A proline in a short loop beside a helical patch of leucines and alanines marks the site on this target, a DUF4248 domain-containing protein from Bacteroidaceae.

Target sequence: MFDGLPEKGYICIKTKRTYMENFQIRSYGKSELALCYSPDITESAARRKLMRWIDRKPGLMGAMRAAGYNELSHTFLPLEVKLIVEALGEP

The binder is an antibody Fv with a heavy chain (HC) and a light chain (LC), each numbered sequentially rather than by an antibody scheme.

Starting design: VH: QVQLVQSGAEVKKPGASVKVSCKAFGYTFTDYIIHWVRQAPGQGLEWVGWIIPQYGVTNYAQKFQGRVTMTRDTSISTAYMELSRLRSDDTAVYYCARAPLDTTAGNYLDYWGQGTMVTVSS VL: DIQMTQSPSSVSASVGDRVTIACRASQSVGSKLNWYQQRPGKAPQLLIYAASRLQSGVPSRFSGSGSGTDFTLTINSLQPEDFATYYCQQSSSSPLTFGGGTKLEIK

The predicted pose of the binder on its target:
């Protein structure tokens, strides 16, 4: 159960030791998911890098918009996370 | 000359499954979303869901969750919709239709297949 | 779910008439509203997307207007091929939803 501790809620398995056996498809903070892909740089650098990968992947941003992507939101919804992972691979 | 060509009519018993195919011609299949929409006899249009062929990701209307599966085979530019545990109120014409992937104008269905009649009768 | 209400459910008109069909959404859809024509026994065809943008190949006698919750399809100078059923559809949120249709019949 999440008790409001962000370290466990937004860190993927490989960057915070192995709390989970598999990467989970769920809602993620944009910075949270970005740090899963690029754990050794700053939040803003990781977020910018992930967004650049998404923009460069053929058709991915279009697919995310079709799924209801909100560029003003601080989170990716589960369907958006599934699209990112299918296009880029698991972190 | 964009075209979506669907498989032929099906007659099924309640409890069975049906799988409808939709083959795309005249465009790059992975550049568009495929939607499925049905129309019961004498009734309006009802959205079933979509699939994004490039990534295989799907989104279903809640009433079909657990009964519908949408798949595709990009090597033959074909989308599929399978509906299980059929009941008489699933009798409808099932259409596939495409929508542009990258549009700020929303999901609009610019080309439609000819439709596949699925009749579920006891 | 966003409910789409079309009016009228049917209209009888003559070739050359001007017809308007209304579509109302239960909550704002911005400009994400599409119009389709369905002739008897045929698949629907896109007429208008984004409330007012005419699909390629659609005659200019068709026009769309509105934003938010209230939308109108207008057909100027009806032609024999225009006698069909017309559906509005919102694409603002999942699930995509259609109006109940407006049947345009020859008088």
């Amino acid at each position: 159960m999440f008790d409001g501790l962000p370290e466990k809620g937004y860190i993927c398995i490989k960057t915070k030791r192995t709390y989970m056996e598999n990467f989970q498809i769920r809602s993620y903070g944009k910075s949270e998911l970005a740090l899963c892909y690029s754990p050794d740089i700053t939040e803003s650098a990781a977020r910018r890098k992930l967004m650049r990968w998404i923009d460069r992947k053929p058709g991915l941003m279009g697919a995310m918009r079709a799924a209801g992507y909100n560029e003003l939101s601080h989170t990716f919804l589960p369907l958006e996370v599934k699209l990112i992972v299918e296009a880029l691979g698991e972190p | 000359q964009v075209q979506l060509v669907q498989s032929g009519a099906e007659v099924k018993k309640p409890g069975a499954s049906v799988k409808v195919s939709c083959k795309a011609f005249g465009y790059t299949f992975t550049d568009y979303i495929i939607h499925w929409v049905r129309q019961a006899p004498g009734q309006g249009l009802e959205w079933v869901g979509w699939i994004i062929p490039q990534y295989g990701v799907t989104n279903y209307a809640q009433k079909f969750q657990g009964r519908v599966t949408m798949t595709r085979d990009t090597s033959i530019s074909t989308a599929y919709m399978e509906l299980s545990r059929l009941r008489s109120d699933d009798t409808a014409v099932y259409y596939c239709a495409r929508a542009p992937l990258d549009t700020t104008a929303g999901n609009y269905l610019d080309y439609w297949g000819q439709g596949t009649m699925v009749t579920v009768s006891s | 779910d966003i409910q789409m209400t079309q009016s009228p459910s049917s209209v009888s008109a003559s070739v050359g008439d001007r017809v308007t069909i209304a579509c109302r959404a239960s909550q704002s859809v911005g400009s994400k509203l599409n119009w389709y024509q369905q002739r008897p026994g045929k698949a629907p065809q896109l007429l208008i997307y984004a409330a007012s943008r005419l699909q390629s190949g659609v005659p200019s006698r068709f026009s769309g207007s509105g934003s938010g919750t209230d939308f109108t399809l207008t057909i100027n100078s009806l032609q024999p091929e225009d006698f069909a059923t017309y559906y509005c559809q919102q694409s603002s949120s999942s699930p995509l939803t259609f109006g109940g249709g407006t049947k345009l019949e020859i008088k």

Every structure and effect described here is computed, and none has been measured in a lab. Each trial alters the incumbent, the best design so far, and is compared with it.

What happens when HC W50Y and I52R are made together in CDR-H2, where the tryptophan rests on target A67 and L79 and the isoleucine on target A63?

Result: Predicted binding is about the same, and the incumbent stays. The antibody adopts a different pose, with HC Y50 hydrogen-bonding to target R65 and E71, and HC R52 forming salt bridges with target D55 and E71 while touching M61. These polar contacts may offset the lost packing, but neither substitution can be judged alone.

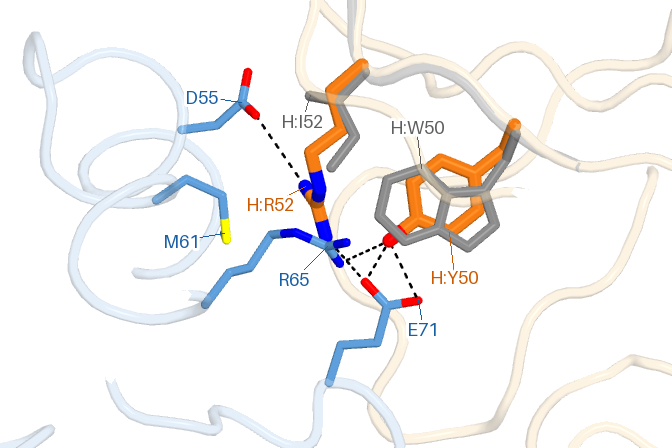
HC W50Y and I52R with the old binder laid onto the new pose, showing old side chains in gray, new ones in orange and target D55, M61, R65 and E71 in blue. Dashes in these pictures mark polar contacts in a single prediction; some don't hold up in repeat predictions, and the text doesn't count them.

HC D102, in CDR-H3, has no steady contact with the target. What does reversing its charge with D102R do?

Result: The complex is predicted to be about as stable, so the aspartate stays. The arginine only grazes target P58 and G59, which suggests that charge matters little here.

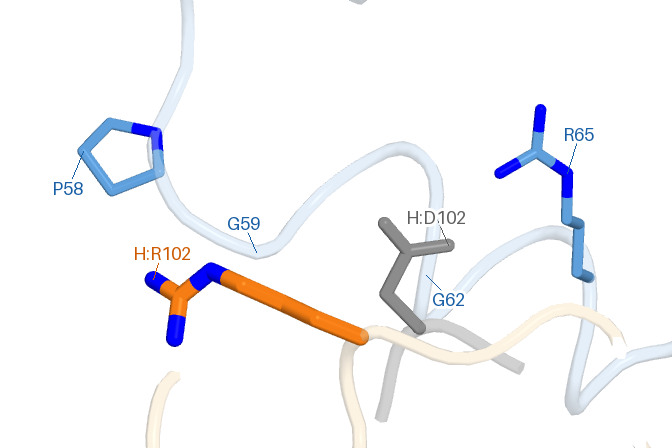
HC D102R with target P58, G59, G62 and R65.

HC L101 of CDR-H3 lies against target G62 and A63. How does L101S fare?

Result: Predicted binding hardly changes, and the leucine is retained. Serine just brushes those residues, while HC I52 gains contact with target L83, perhaps compensating.

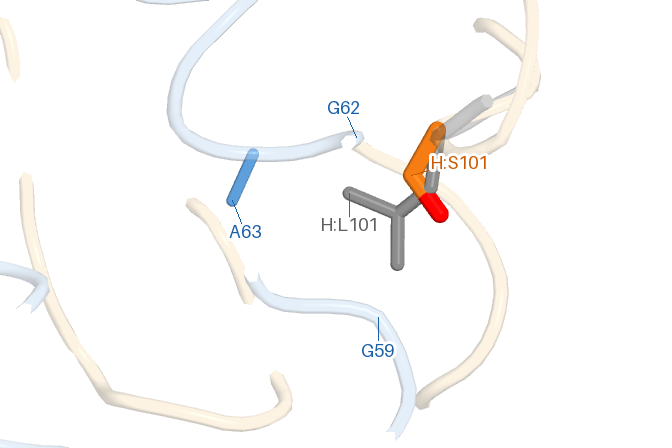
HC L101S beside target G59, G62 and A63.

In CDR-H2, HC V57 sits against target K82, L83 and E86. What follows from V57I?

Result: The substitution is predicted to destabilize the complex severely and is dropped. No reliable pose emerges, so the cause is uncertain, but the space against this helix may be too tight for another carbon.

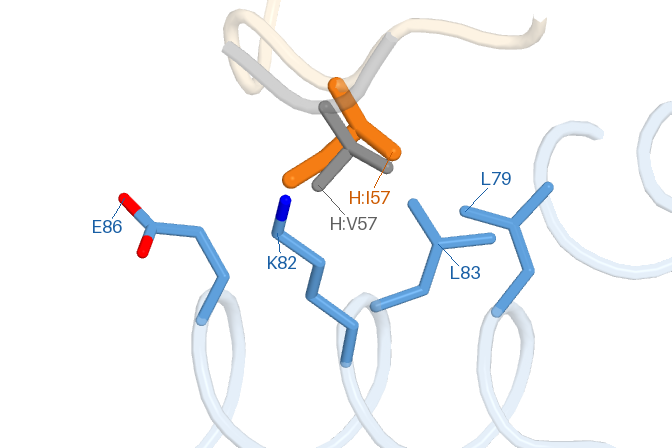
HC V57I with target L79, K82, L83 and E86.

What if HC W50E puts an acid in place of the ring that covers target A67 and L79?

Result: This is predicted to diminish binding greatly, so the tryptophan stays. The antibody cannot be placed with confidence. A charged side chain is probably a poor partner for these nonpolar residues.

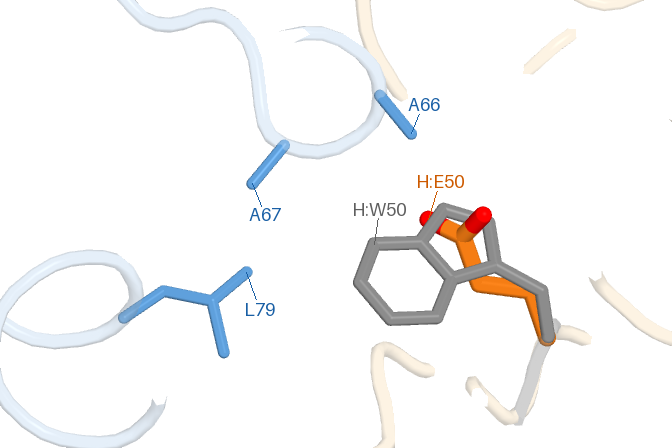
HC W50E laid onto the earlier design's pose, with target A66, A67 and L79.

HC T58, in CDR-H2, only skims target L79. What is the effect of T58V?

Result: Predicted stability is essentially unchanged, as is the incumbent. Valine has a similar shape and makes the same faint contact, so the hydroxyl seems unimportant.

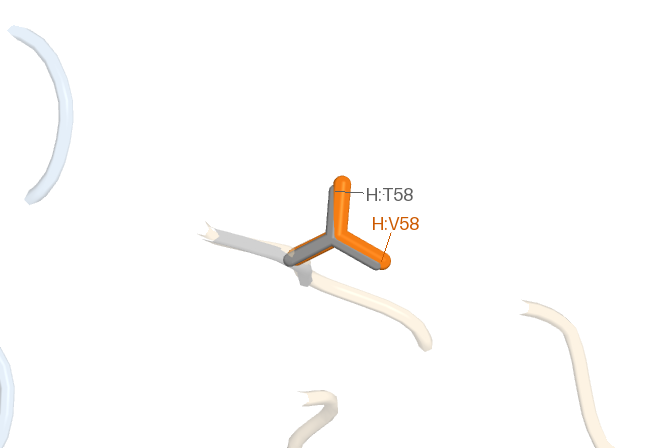
HC T58V, with no target residue close enough to draw.

HC Q54 of CDR-H2 hydrogen-bonds to the backbone of target P58, the loop proline. How does Q54L compare?

Result: It is predicted to boost binding greatly and is carried forward. Leucine gives up the hydrogen bond and only lightly touches target P58 and G59. In CDR-H3, however, HC T104 now packs against target R65, and HC N107 hydrogen-bonds to the backbone of target A66. The benefit may therefore come from how the antibody settles as a whole.

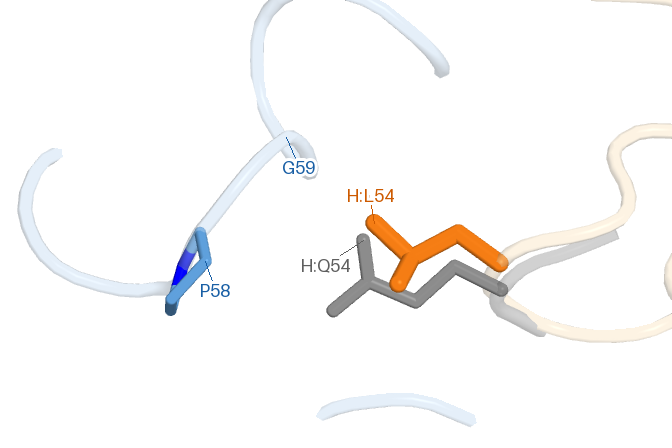
HC Q54L next to target P58 and G59.

HC I52 contacts target A63. What comes of moving its side-chain branch with I52L?

Result: The substitution is predicted to destabilize the complex, and isoleucine stays. Leucine scarcely reaches target A63 and L83. HC Y55 gains target K57, but HC T104 loses target R65. Isoleucine's shape probably suits this pose better.

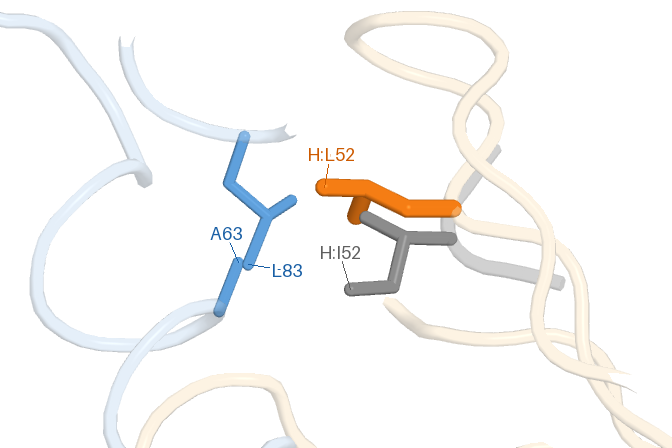
HC I52L with target A63 and L83.

What does HC N107L do, given the asparagine's hydrogen bond to the backbone of target A66?

Result: Leucine is predicted to stabilize the complex and joins HC Q54L in the incumbent. It packs against target A66, and HC L101 gains contact with target G59. Nonpolar contact with the alanine may be worth more than a hydrogen bond for which water competes.

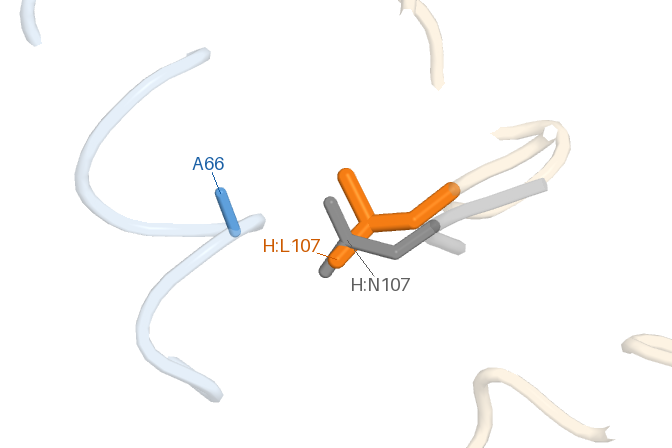
HC N107L beside target A66.

In CDR-H2, HC Y55 hydrogen-bonds to the backbone of target P58 and touches L60, E86 and A87, while HC G56 has no steady contact. How do Y55F and G56N fare together?

Result: The pair is predicted to boost binding, and both are carried forward. HC F55 lacks the hydrogen bond but nestles among target G59, L60, A63, L83 and A87, and HC N56 makes no lasting contact. A ring without a hydroxyl plausibly suits this nonpolar pocket, though the asparagine could affect loop shape, so the credit cannot be divided.

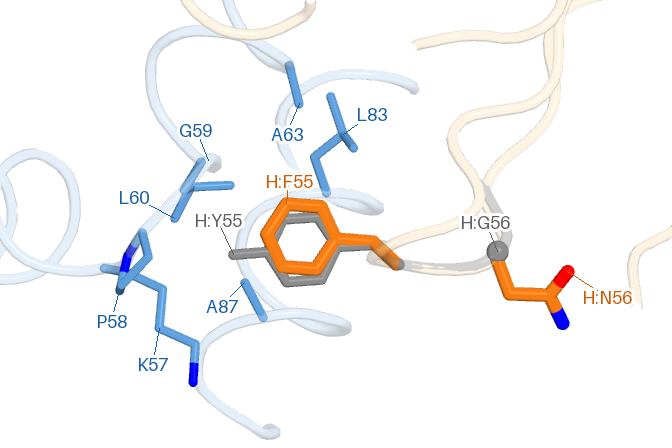
HC Y55F and G56N with target residues including P58, L60, A63, L83 and A87.

HC I33, in CDR-H1, just reaches target A66. What happens with the larger side chain of I33F?

Result: The change is predicted to diminish binding sharply and is discarded. The ring does pack against target A66, and HC T103 gains a hydrogen bond to the backbone of target G62. Yet HC L101 loses target G62 and A63, and HC T104 loses target R65, suggesting that the added bulk displaces CDR-H3.

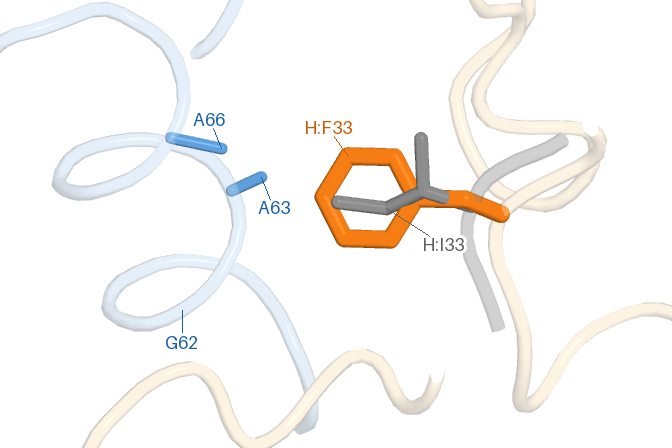
HC I33F with target G62, A63 and A66.

In the incumbent, HC W50 lies on target A66 and L79. What does W50V do?

Result: Valine is predicted to destabilize the complex greatly, so tryptophan remains. Steady contact at this position disappears, and HC T104 loses target R65, although HC I52 gains target L83. Valine is nonpolar but apparently too short to span the gap.

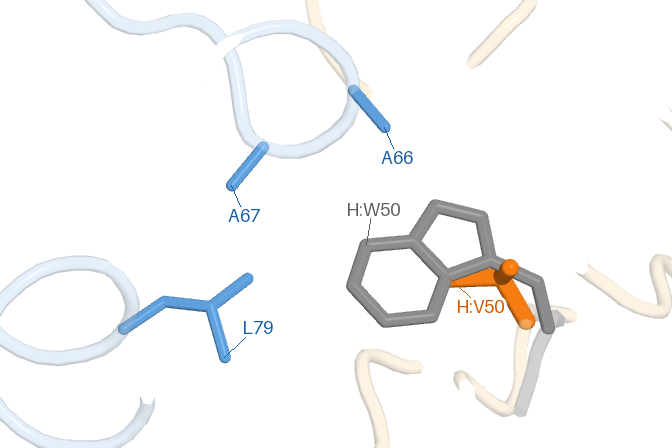
HC W50V with target A66, A67 and L79.

HC F55 touches target G59, L60, A63, L83 and A87. How does F55V compare?

Result: It is predicted to diminish binding steeply and is set aside. There is no dependable pose to inspect, but valine probably leaves much of the pocket empty.

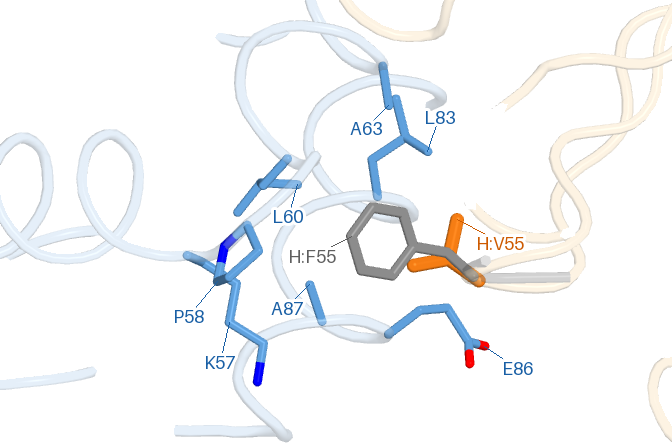
HC F55V with target residues including L60, A63, L83 and A87.

HC L54 makes only glancing contact with target P58 and G59. What follows from L54F?

Result: The ring is predicted to destabilize the complex markedly, and leucine is kept. Phenylalanine grazes only target P58, a small difference in contacts that does not explain so large an effect.

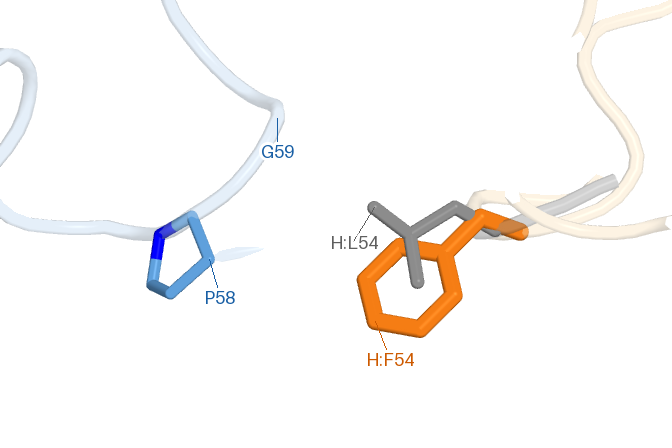
HC L54F beside target P58 and G59.

What if HC F55L places leucine in the pocket where the ring meets target G59, L60, A63, L83 and A87?

Result: This is predicted to diminish binding greatly, so the incumbent holds. Leucine keeps only target L60, and HC L101 loses target G59. Reaching across the pocket seems to take a broad, flat ring.

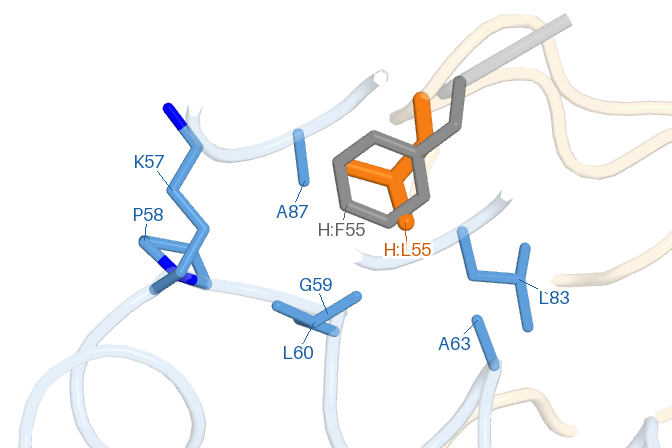
HC F55L with target residues including G59, L60, A63, L83 and A87.

How does HC F55P fare, with proline replacing the ring that lies between the target's loop and its L83 and A87?

Result: Proline is predicted to destabilize the complex severely and is not adopted. No trustworthy pose is found. It removes the aromatic surface and may also distort the CDR-H2 backbone.

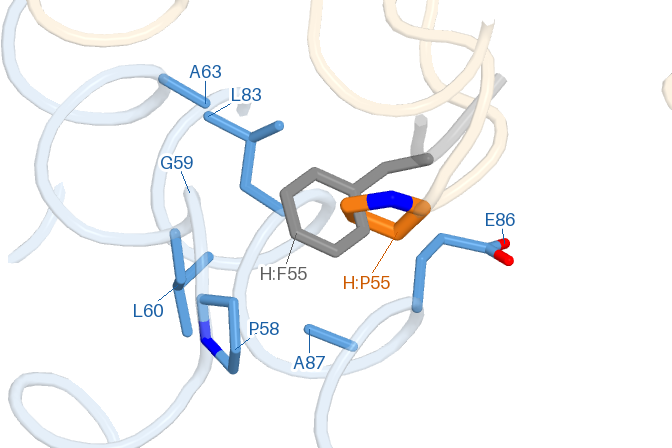
HC F55P with target residues including P58, L60, A63, L83 and A87.

The best design overall carries HC Q54L, Y55F, G56N and N107L, with the LC unchanged. Together these substitutions are predicted to boost binding greatly over the start, and the interface is modelled with confidence.

Final design: VH: QVQLVQSGAEVKKPGASVKVSCKAFGYTFTDYIIHWVRQAPGQGLEWVGWIIPLFNVTNYAQKFQGRVTMTRDTSISTAYMELSRLRSDDTAVYYCARAPLDTTAGLYLDYWGQGTMVTVSS VL: DIQMTQSPSSVSASVGDRVTIACRASQSVGSKLNWYQQRPGKAPQLLIYAASRLQSGVPSRFSGSGSGTDFTLTINSLQPEDFATYYCQQSSSSPLTFGGGTKLEIK

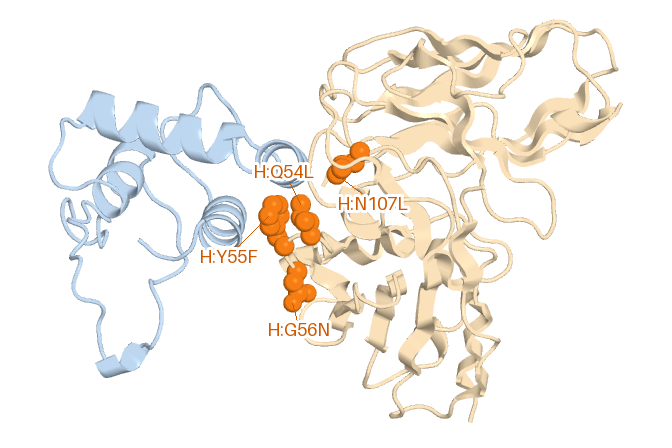
The final complex, with the target pale blue, the binder pale orange and side chains that differ from the start as orange spheres.

The predictions favor a largely nonpolar interface carried by CDR-H2 and CDR-H3. In CDR-H2, they favor an aromatic ring at HC 55 for the pocket around target L60, A63, L83 and A87, and, in this pose, tryptophan at HC 50 over target A66 and L79. Exact shape appears to matter nearby, with isoleucine preferred at HC 52, leucine at HC 54 and valine at HC 57. HC N59 also contacts target L79 but is untested.

In CDR-H3, leucine is favored at HC 107 against target A66, alongside HC T104 on target R65 and HC L101 on target G59, G62 and A63, although serine at HC 101 is tolerated in the starting design. The predictions argue against smaller, nonaromatic residues at HC 55, an acid or a short side chain at HC 50, and extra bulk at HC 33, 54 or 57.